# Nanobody design against an EscE/YscE/SsaE family co-chaperone

The target is an EscE/YscE/SsaE family type III secretion system needle protein co-chaperone from Gammaproteobacteria.

Target sequence: MARTERSFTSEIPDMTDVNDEPWFSTQQQLIDDERGVERDALLQKLADSARSVKRQMDAGVTPGEFARLDKLRLGLEAATDVVASVWRRHHPA

Starting nanobody (VHH), numbered sequentially along the chain: QVQLVESGGGLVQPGRSLRLSCAASGYDFDPYRMAWYRQAPGKQRELVASISLFGTTNYADSVKGRFTISRDNGKNTVYLQMNSLKPEDTAVYYCNVYSTDYWGQGTQVTVSS

Modelled complex:
């Protein structure tokens, strides 16, 4: 059986972990996270990704790369707000 | 451990300005979003302003146009410039890593003639 595709995208942050189909598992993890340990781990991962994106944008990039990084920036902001909202909703103080 | 220390509060007359500072320590990274909350006696704590690593801000309607939040990434410091202060701004102001239970001890702001 012949392979139809060769691709490796290791240089790009994996937005699937924060925004996509695994979200149901992540949402339950946040619901069960009474002490905020899982919340903090996700927020740290998002902040690390945001620093990387900001560093690349600040260093000067091609217009195409800027458009890609800007979409990642918007996704990171949205993901952070979702994590914060889900955790807060299920752990009112 | 994570510590947040507010400073810059005080007693001022209406119409004057104050600048609050929040220094964060014990973090291995800059927090994505930092916030200022306030709590007046007998009232619930309310969000005043927040700011992200990208500089995206959010303000309570009651302070828009008068207060400005800013941050100094790399120094883990967040500021709140409060202009045109009113008596209803009287409260304890708290710094917070947004959506977490990491809070400062608070700094009192009193606006009174």
């Amino acid at each position: 059986m012949a392979r139809t595709e060769r691709s490796f995208t290791s240089e790009i942050p994996d937005m699937t972990d924060v925004n996509d189909e695994p979200w149901f598992s992540t949402q339950q993890q946040l619901i069960d996270d009474e002490r905020g340990v899982e919340r903090d781990a996700l927020l740290q991962k998002l902040a690390d990704s945001a620093r990387s994106v900001k560093r690349q944008m600040d260093a000067g990039v091609t217009p195409g790369e800027f458009a890609r990084l800007d979409k990642l920036r918007l996704g990171l902001e949205a993901a952070t707000d979702v994590v914060a909202s889900v955790w807060r909703r299920h752990h009112p103080a | 451990q994570v510590q947040l220390v507010e400073s810059g509060g005080g007693l001022v007359q209406p119409g004057r300005s104050l600048r609050l500072s929040c220094a964060a320590s014990g973090y291995d990274f800059d927090p994505y979003r930092m916030a200022w909350y306030r709590q007046a006696p007998g009232k619930q704590r309310e969000l005043v302003a927040s700011i992200s690593l990208f500089g995206t801000t959010n303000y309570a309607d009651s302070v828009k146009g008068r207060f400005t939040i800013s941050r100094d990434n790399g120094k883990n410091t967040v500021y709140l410039q409060m202009n045109s202060l009113k008596p209803e701004d009287t409260a304890v102001y708290y710094c917070n890593v947004y959506s977490t239970d990491y809070w400062g001890q608070g700094t009192q702001v009193t606006v009174s003639s």

All structures and binding outcomes here are computed predictions, not measurements.

## Round 1: Y32F/R33Y/S99Y

Our model estimates that Y32F/R33Y/S99Y improves binding over the starting design. In the binder's CDR1, Tyr32 rests against target Ala50, Glu77 and Thr80. Phe32 keeps these contacts and adds Leu46, Ala47 and Leu76, a nonpolar patch that plausibly suits a ring without a hydroxyl. Next door, Arg33 gives up its salt bridge to target Asp81, and Tyr33 instead hydrogen-bonds to that carboxylate and lies against Thr80.

In CDR3, Ser99 touches only target Ala84, whereas Tyr99 also hydrogen-bonds to Asp81 and makes a backbone hydrogen bond with Arg39. Elsewhere, binder Phe54 gains contact with target Met57 and Glu77, while binder Asp101 loses its salt bridge to Arg39. This round cannot divide the credit among the three mutations, and all are carried forward.

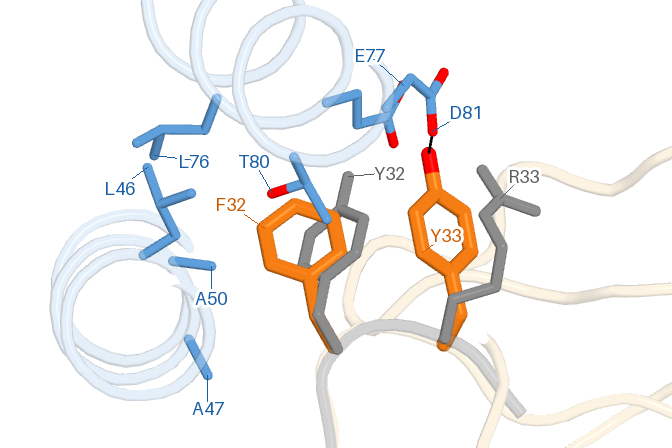
Y32F and R33Y near target Leu46, Ala50, Leu76, Thr80 and Asp81, with old side chains in gray, new ones in orange and target residues in blue. Throughout, dashed lines are the polar contacts of just the one model drawn; only those that persist from model to model count as bonds in the text.

## Round 2: F54W

When F54W is introduced, the predicted complex is far weaker than with the best design so far. Phe54, in CDR2, sits among the target's helical residues Ala50, Val53, Lys54, Met57, Arg73 and Glu77. With tryptophan there, the model cannot place the binder reliably. The larger double ring may not fit a site that holds a phenyl ring closely. Phe54 stays.

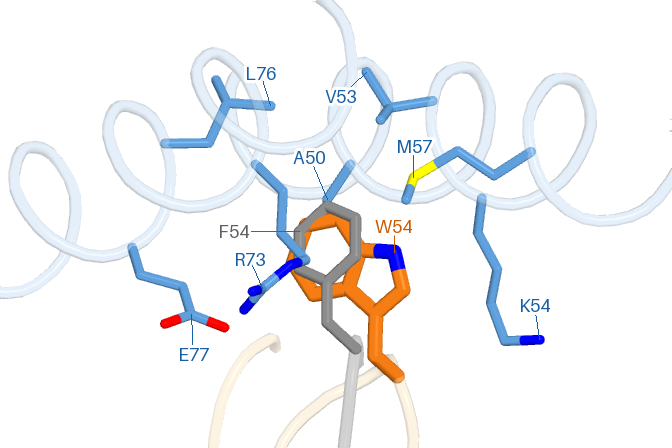
F54W among target Ala50, Val53, Lys54, Met57, Arg73 and Glu77.

## Round 3: F54R

The predicted interface for F54R is much worse than that of the best design so far, and no dependable binding mode emerges. Arginine could in principle pair with target Glu77, but it would also bring a positive charge near Lys54 and Arg73 and remove the ring that covers Val53 and Met57. Either cost could account for the result. The mutation is dropped.

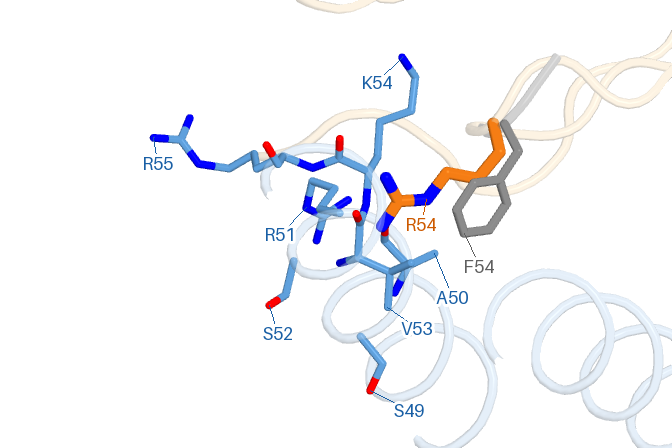
F54R laid onto the earlier design's pose, near target Ala50, Arg51, Val53 and Lys54.

## Round 4: D30K/F32K/Y99A

Set against the best design so far, D30K/F32K/Y99A is computed to be far worse. Binder Asp30, in CDR1, makes a backbone hydrogen bond with target Arg51, Phe32 covers the nonpolar patch, and Tyr99 bonds to target Asp81. The variant has no trustworthy docked structure. A lysine among the target's leucines, another near its Arg51 and the loss of the tyrosine ring are all plausible liabilities, but they cannot be separated. None is kept.

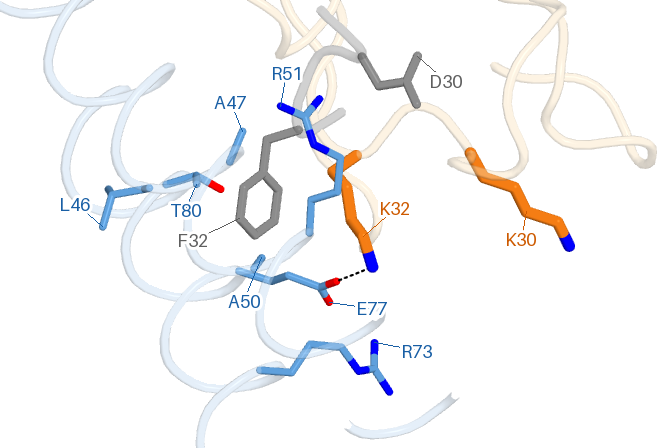
F32K and D30K near target Leu46, Ala47, Ala50, Arg51 and Glu77.

## Round 5: F29H/S52Y/Y99K

For F29H/S52Y/Y99K, the predicted verdict on binding is unfavorable. In CDR1, Phe29 leans on target Gln44, while His29 hydrogen-bonds to Asp48 and Arg51. In CDR2, binder Ser52 hydrogen-bonds to target Glu77, while Tyr52 lies against that residue and bonds to Asp81. Binder Lys99 replaces the tyrosine's hydrogen bond to Asp81 with a salt bridge, and its backbone hydrogen bond is with target Arg88 instead of Arg39.

Binder Asp101 regains its salt bridge to Arg39, but Phe32 loses target Leu46, and Tyr33 loses both its Thr80 contact and its bond to Asp81. The new polar contacts apparently do not repay the disturbance to existing ones. The best design so far is unchanged.

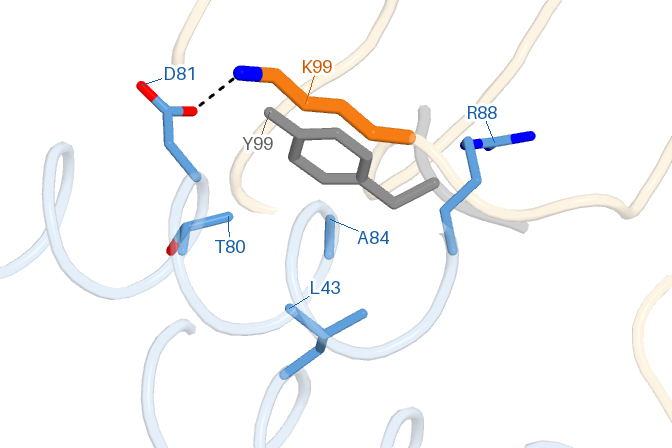
Y99K near target Leu43, Thr80, Asp81, Ala84 and Arg88.

## Round 6: Y33N/S52I/Y99K

Our model estimates that Y33N/S52I/Y99K sharply diminishes binding, and it finds no convincing arrangement of the two chains. The mutations remove both binder tyrosines that hydrogen-bond to target Asp81, along with the serine hydroxyl facing Glu77. Disrupting the partners of both acidic residues at once may be the cause, though no single mutation can be blamed. All three are discarded.

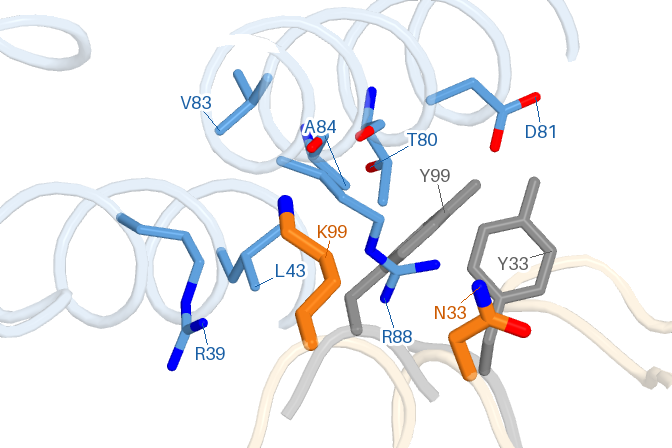
Y99K and Y33N laid onto the earlier design's pose, near target Arg39, Thr80, Asp81 and Ala84.

## Round 7: D30E/L53P/F54N

With D30E/L53P/F54N, the modelled complex is much weaker, and its geometry is too uncertain to read. In the best design so far, Leu53 of CDR2 covers target Ala47 and Ala50, beside the binder's Phe54. Proline may distort this loop, and asparagine offers little of a phenyl ring's nonpolar surface. D30E, near target Arg51, is chemically milder, but its own effect is unknown. The set is not kept.

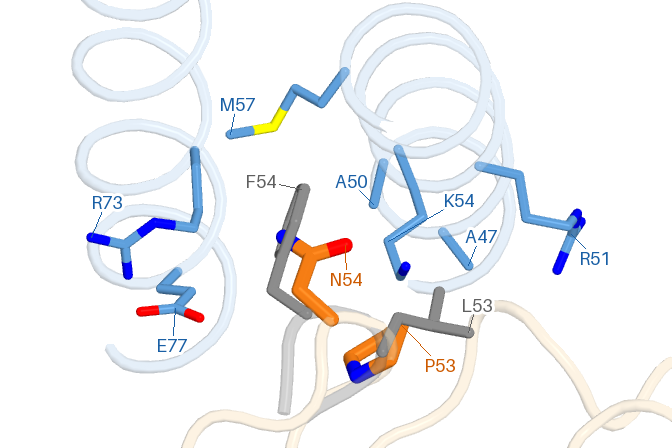
F54N and L53P laid onto the earlier design's pose, near target Ala47, Ala50, Lys54, Met57 and Arg73.

## Round 8: F29Y/F32G/F54Y

The interface with F29Y/F32G/F54Y is expected to be far worse than that of the best design so far. The binder finds no well-defined position on the target. Glycine removes the ring that spans target Leu46 and Leu76, while the two tyrosines add hydroxyls near Gln44 and in the site lined by Val53 and Met57. Losing Phe32 is a likely cost, so this round cannot show whether Tyr54 alone would be tolerated. All three phenylalanines stay.

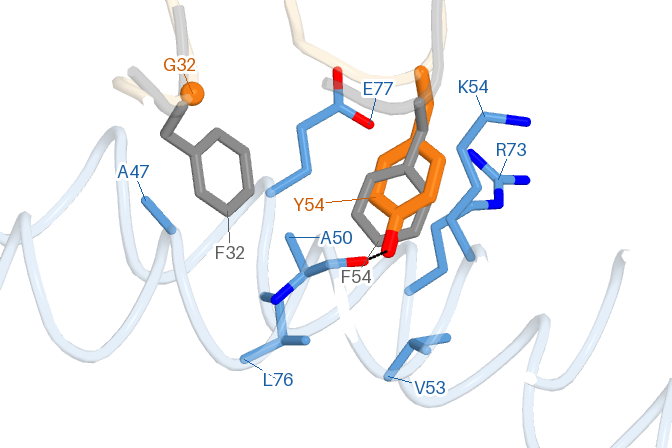
F54Y and F32G near target Ala47, Ala50, Val53, Leu76 and Glu77.

## Round 9: F54R/T56E/T100Y

Compared with the best design so far, F54R/T56E/T100Y is predicted to be far worse, again without a reliable complex. Thr56, in CDR2, hydrogen-bonds to target Glu77, so a glutamate there could bring like charges together. Thr100, in CDR3, only grazes target Arg39. F54R alone causes a large drop in round 3 and may be enough to explain this one. Nothing is carried forward.

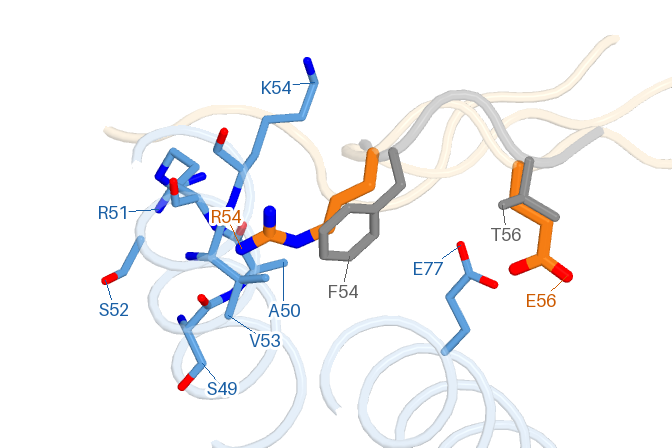
F54R and T56E laid onto the earlier design's pose, near target Ala50, Val53, Lys54 and Glu77.

## Round 10: L53I

For L53I, the computed verdict on binding is strongly favorable. Binder Ile53 keeps the leucine's contacts with target Ala47 and Ala50 and also reaches Lys54. The two side chains are the same size, but isoleucine branches closer to the backbone, which may fit this helix face better or steady CDR2. One added contact only partly explains so large a gain. L53I joins the best design so far.

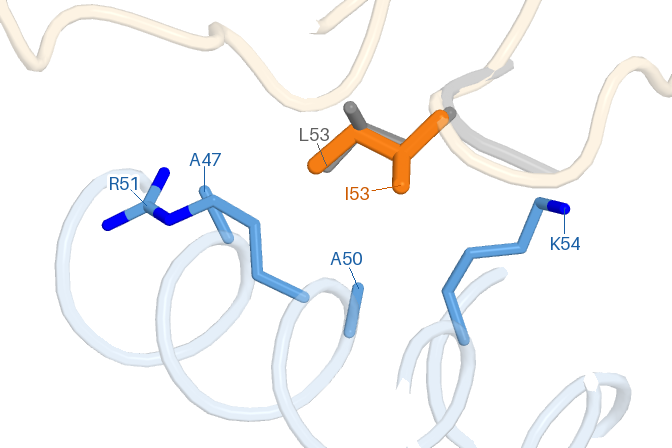
L53I beside target Ala47, Ala50, Arg51 and Lys54.

## Round 11: T56V

Our model estimates that T56V greatly reduces binding. Binder Thr56 rests against target Glu77 and hydrogen-bonds to it. Valine has nearly the same shape, with a methyl in place of the hydroxyl, and only brushes Arg73 and Glu77. Binder Ser52 also loses its bond to Glu77, Asp30 its bond to target Arg51, and Ile53 its contact with target Lys54.

New CDR3 contacts with target Arg39 and Asp40 do not compensate. The comparison suggests that the hydroxyl helps seat CDR2, and Thr56 stays.

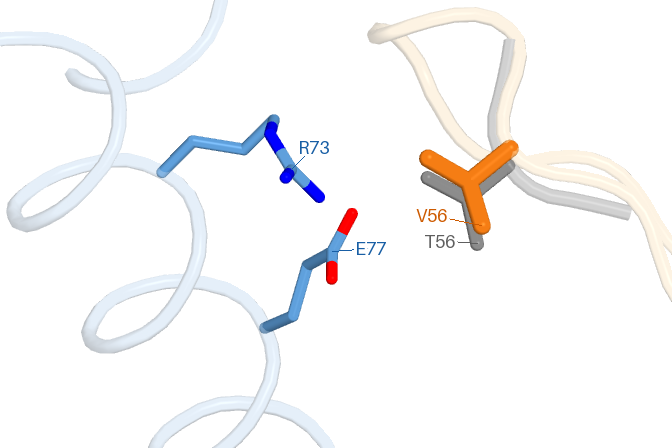
T56V beside target Arg73 and Glu77.

## Round 12: Y99K

When Y99K is introduced alone, the predicted complex is far weaker. Binder Tyr99 now lies across target Thr80, Asp81 and Ala84, with hydrogen bonds to Asp81 and Arg39. Lys99 forms a salt bridge with Asp81 and still touches Ala84, but loses Thr80 and Arg39. Binder Tyr33 and Ser52 also lose their hydrogen bonds, and Ile53 parts from target Lys54. A complementary charge seems a poor substitute for a ring that both packs and bonds. The mutation is dropped.

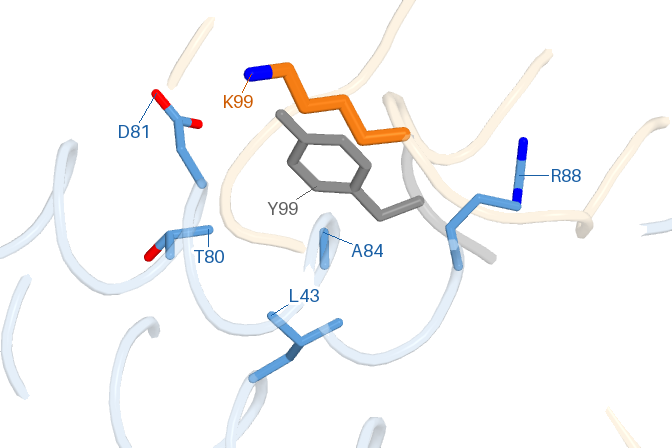
Y99K beside target Leu43, Thr80, Asp81, Ala84 and Arg88.

## Round 13: D28I/F32Y/Y102M

The modelled interface for D28I/F32Y/Y102M is much worse than that of the best design so far. Binder Tyr32 gains a hydrogen bond to the backbone of target Glu77 but loses Leu46 and Ala47, which it also misses in the starting design. CDR2 loses contacts with target Lys54 and Met57 and one bond to Glu77, although binder Asp30 gains a salt bridge with Arg51.

The other mutations lie at the rim. In CDR1, Ile28 skims target Gln44, where Asp28 has no lasting contact. In CDR3, Met102 is as marginal near target Asp40 as Tyr102. The contacts point toward the added hydroxyl at position 32, without isolating it. None of the three is kept.

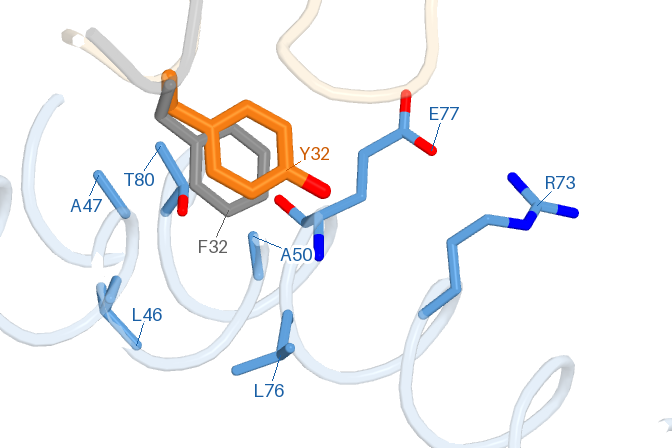
F32Y among target Leu46, Ala47, Ala50, Leu76, Glu77 and Thr80.

## Round 14: Y98L

Against the best design so far, Y98L is predicted to bind better. Neither tyrosine nor leucine at this CDR3 position keeps a lasting contact with the target, so the contacts do not explain the gain. An indirect effect on the loop that carries Tyr99 is possible. Y98L is carried forward.

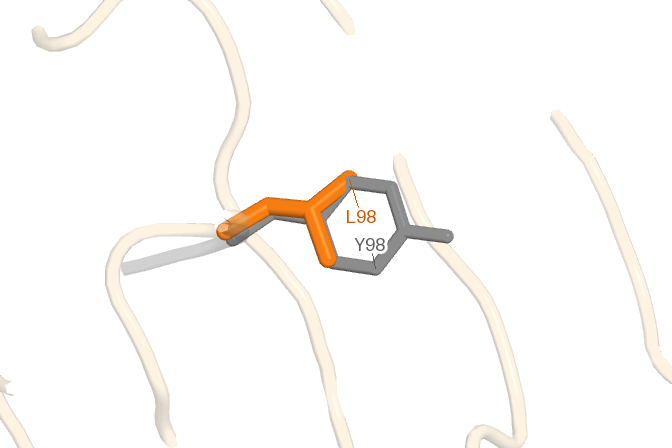
Y98L, with no target residue close enough to be drawn.

## Round 15: D101E

For D101E, the predicted verdict on binding is neutral. In the best design so far, Asp101 of CDR3 again forms a salt bridge with target Arg39, and Glu101 does the same. The flexible arginine can probably accommodate the extra methylene. With no clear gain, Asp101 stays.

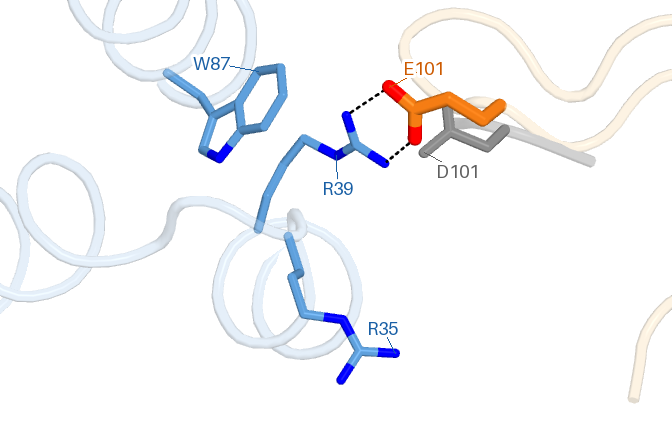
D101E near target Arg35, Arg39 and Trp87.

## Round 16: I53D

Our model estimates that I53D severely weakens binding, and it gives no credible placement for the binder. Ile53 covers target Ala47, Ala50 and Lys54. Aspartate might pair with the lysine, but the alanines offer nothing to a carboxylate that must shed water to sit against them. This position appears to need a nonpolar side chain, and Ile53 stays.

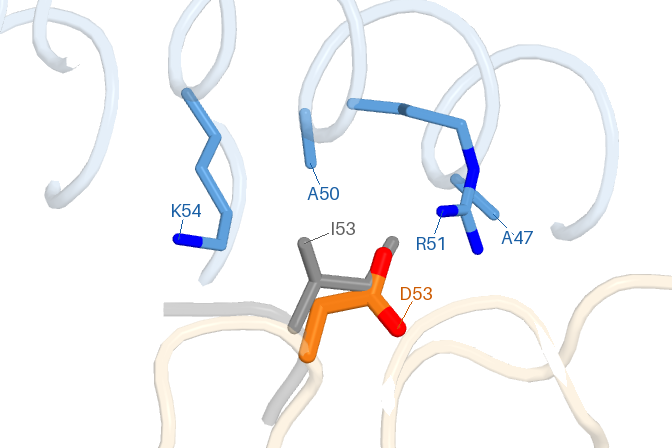
I53D beside target Ala47, Ala50, Arg51 and Lys54.

## Round 17: Y99L

With Y99L, the complex is expected to be far weaker. Binder Leu99 retains only target Ala84, giving up Thr80, Asp81 and Arg39. In CDR2, Ile53 loses target Lys54, and Thr56 loses its packing against Glu77 and a hydrogen bond it now makes to Arg73. Binder Thr100 and Tyr102 gain contacts with target Arg39 and Asp40, which do not offset the losses. Nonpolar bulk alone seems insufficient here, and the mutation is discarded.

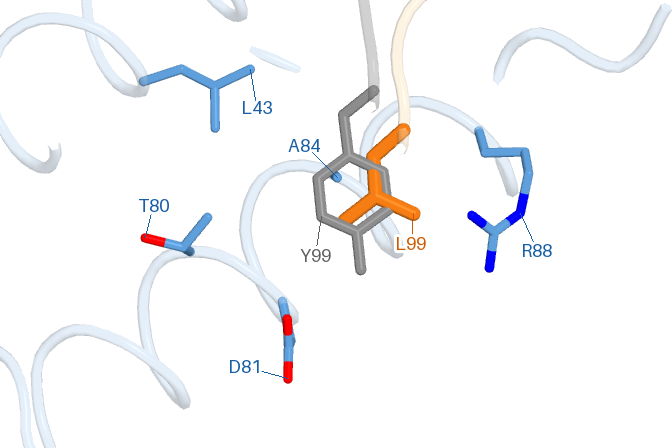
Y99L beside target Leu43, Thr80, Asp81, Ala84 and Arg88.

## Round 18: Y99S

The computed interface for Y99S is far worse than that of the best design so far. Returning to the starting serine leaves only a faint contact with target Arg39, and binder Ile53 again loses Lys54. Serine has a hydroxyl but is presumably too short to deliver it to target Asp81 or to cover Thr80. This single reversal shows that S99Y matters in its own right in the current design. Tyr99 stays.

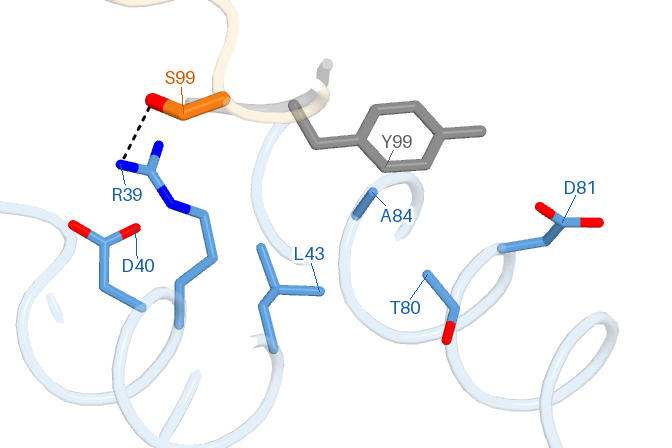
Y99S near target Arg39, Asp40, Thr80, Asp81 and Ala84.

## Final design

The best design overall comes from round 14 and carries Y32F/R33Y/L53I/Y98L/S99Y. It is predicted to bind far better than the starting nanobody, and its interface is modelled with confidence.

Final sequence: QVQLVESGGGLVQPGRSLRLSCAASGYDFDPFYMAWYRQAPGKQRELVASISIFGTTNYADSVKGRFTISRDNGKNTVYLQMNSLKPEDTAVYYCNVLYTDYWGQGTQVTVSS

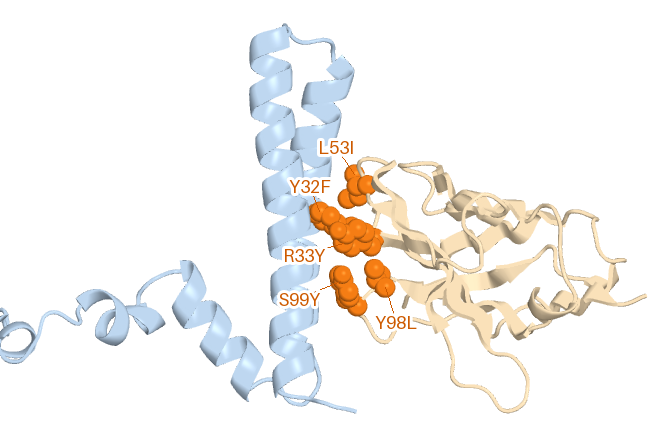
The whole final complex, with the target in pale blue, the binder in pale orange and the side chains that differ from the start as orange spheres.

## What this target wants from a binder

The predictions favor a closely fitted nonpolar core against the target's helices. Binder Phe32 covers the patch around target Leu46, Ala50 and Leu76. Ile53 does much better than leucine over target Ala47, Ala50 and Lys54, and Phe54 fills the site by target Val53 and Met57.

Around that core, they favor hydroxyl groups facing the target's acidic residues: binder Ser52 and Thr56 at Glu77, and Tyr33 and Tyr99 at Asp81. Single mutations support Thr56 and Tyr99 directly, while Phe32, Tyr33 and Ser52 are tested only in combinations. Either aspartate or glutamate at binder position 101 pairs with target Arg39, and leucine is preferred to tyrosine at position 98 for reasons the contacts do not reveal.

The predictions argue against aspartate at binder position 53, arginine or tryptophan at 54, removing the hydroxyl at 56, and replacing Tyr99 with a side chain that offers only charge, nonpolar bulk or a short hydroxyl. They also give little reason to pursue extra salt bridges or rim contacts at the expense of core packing and the hydrogen bonds to target Glu77 and Asp81.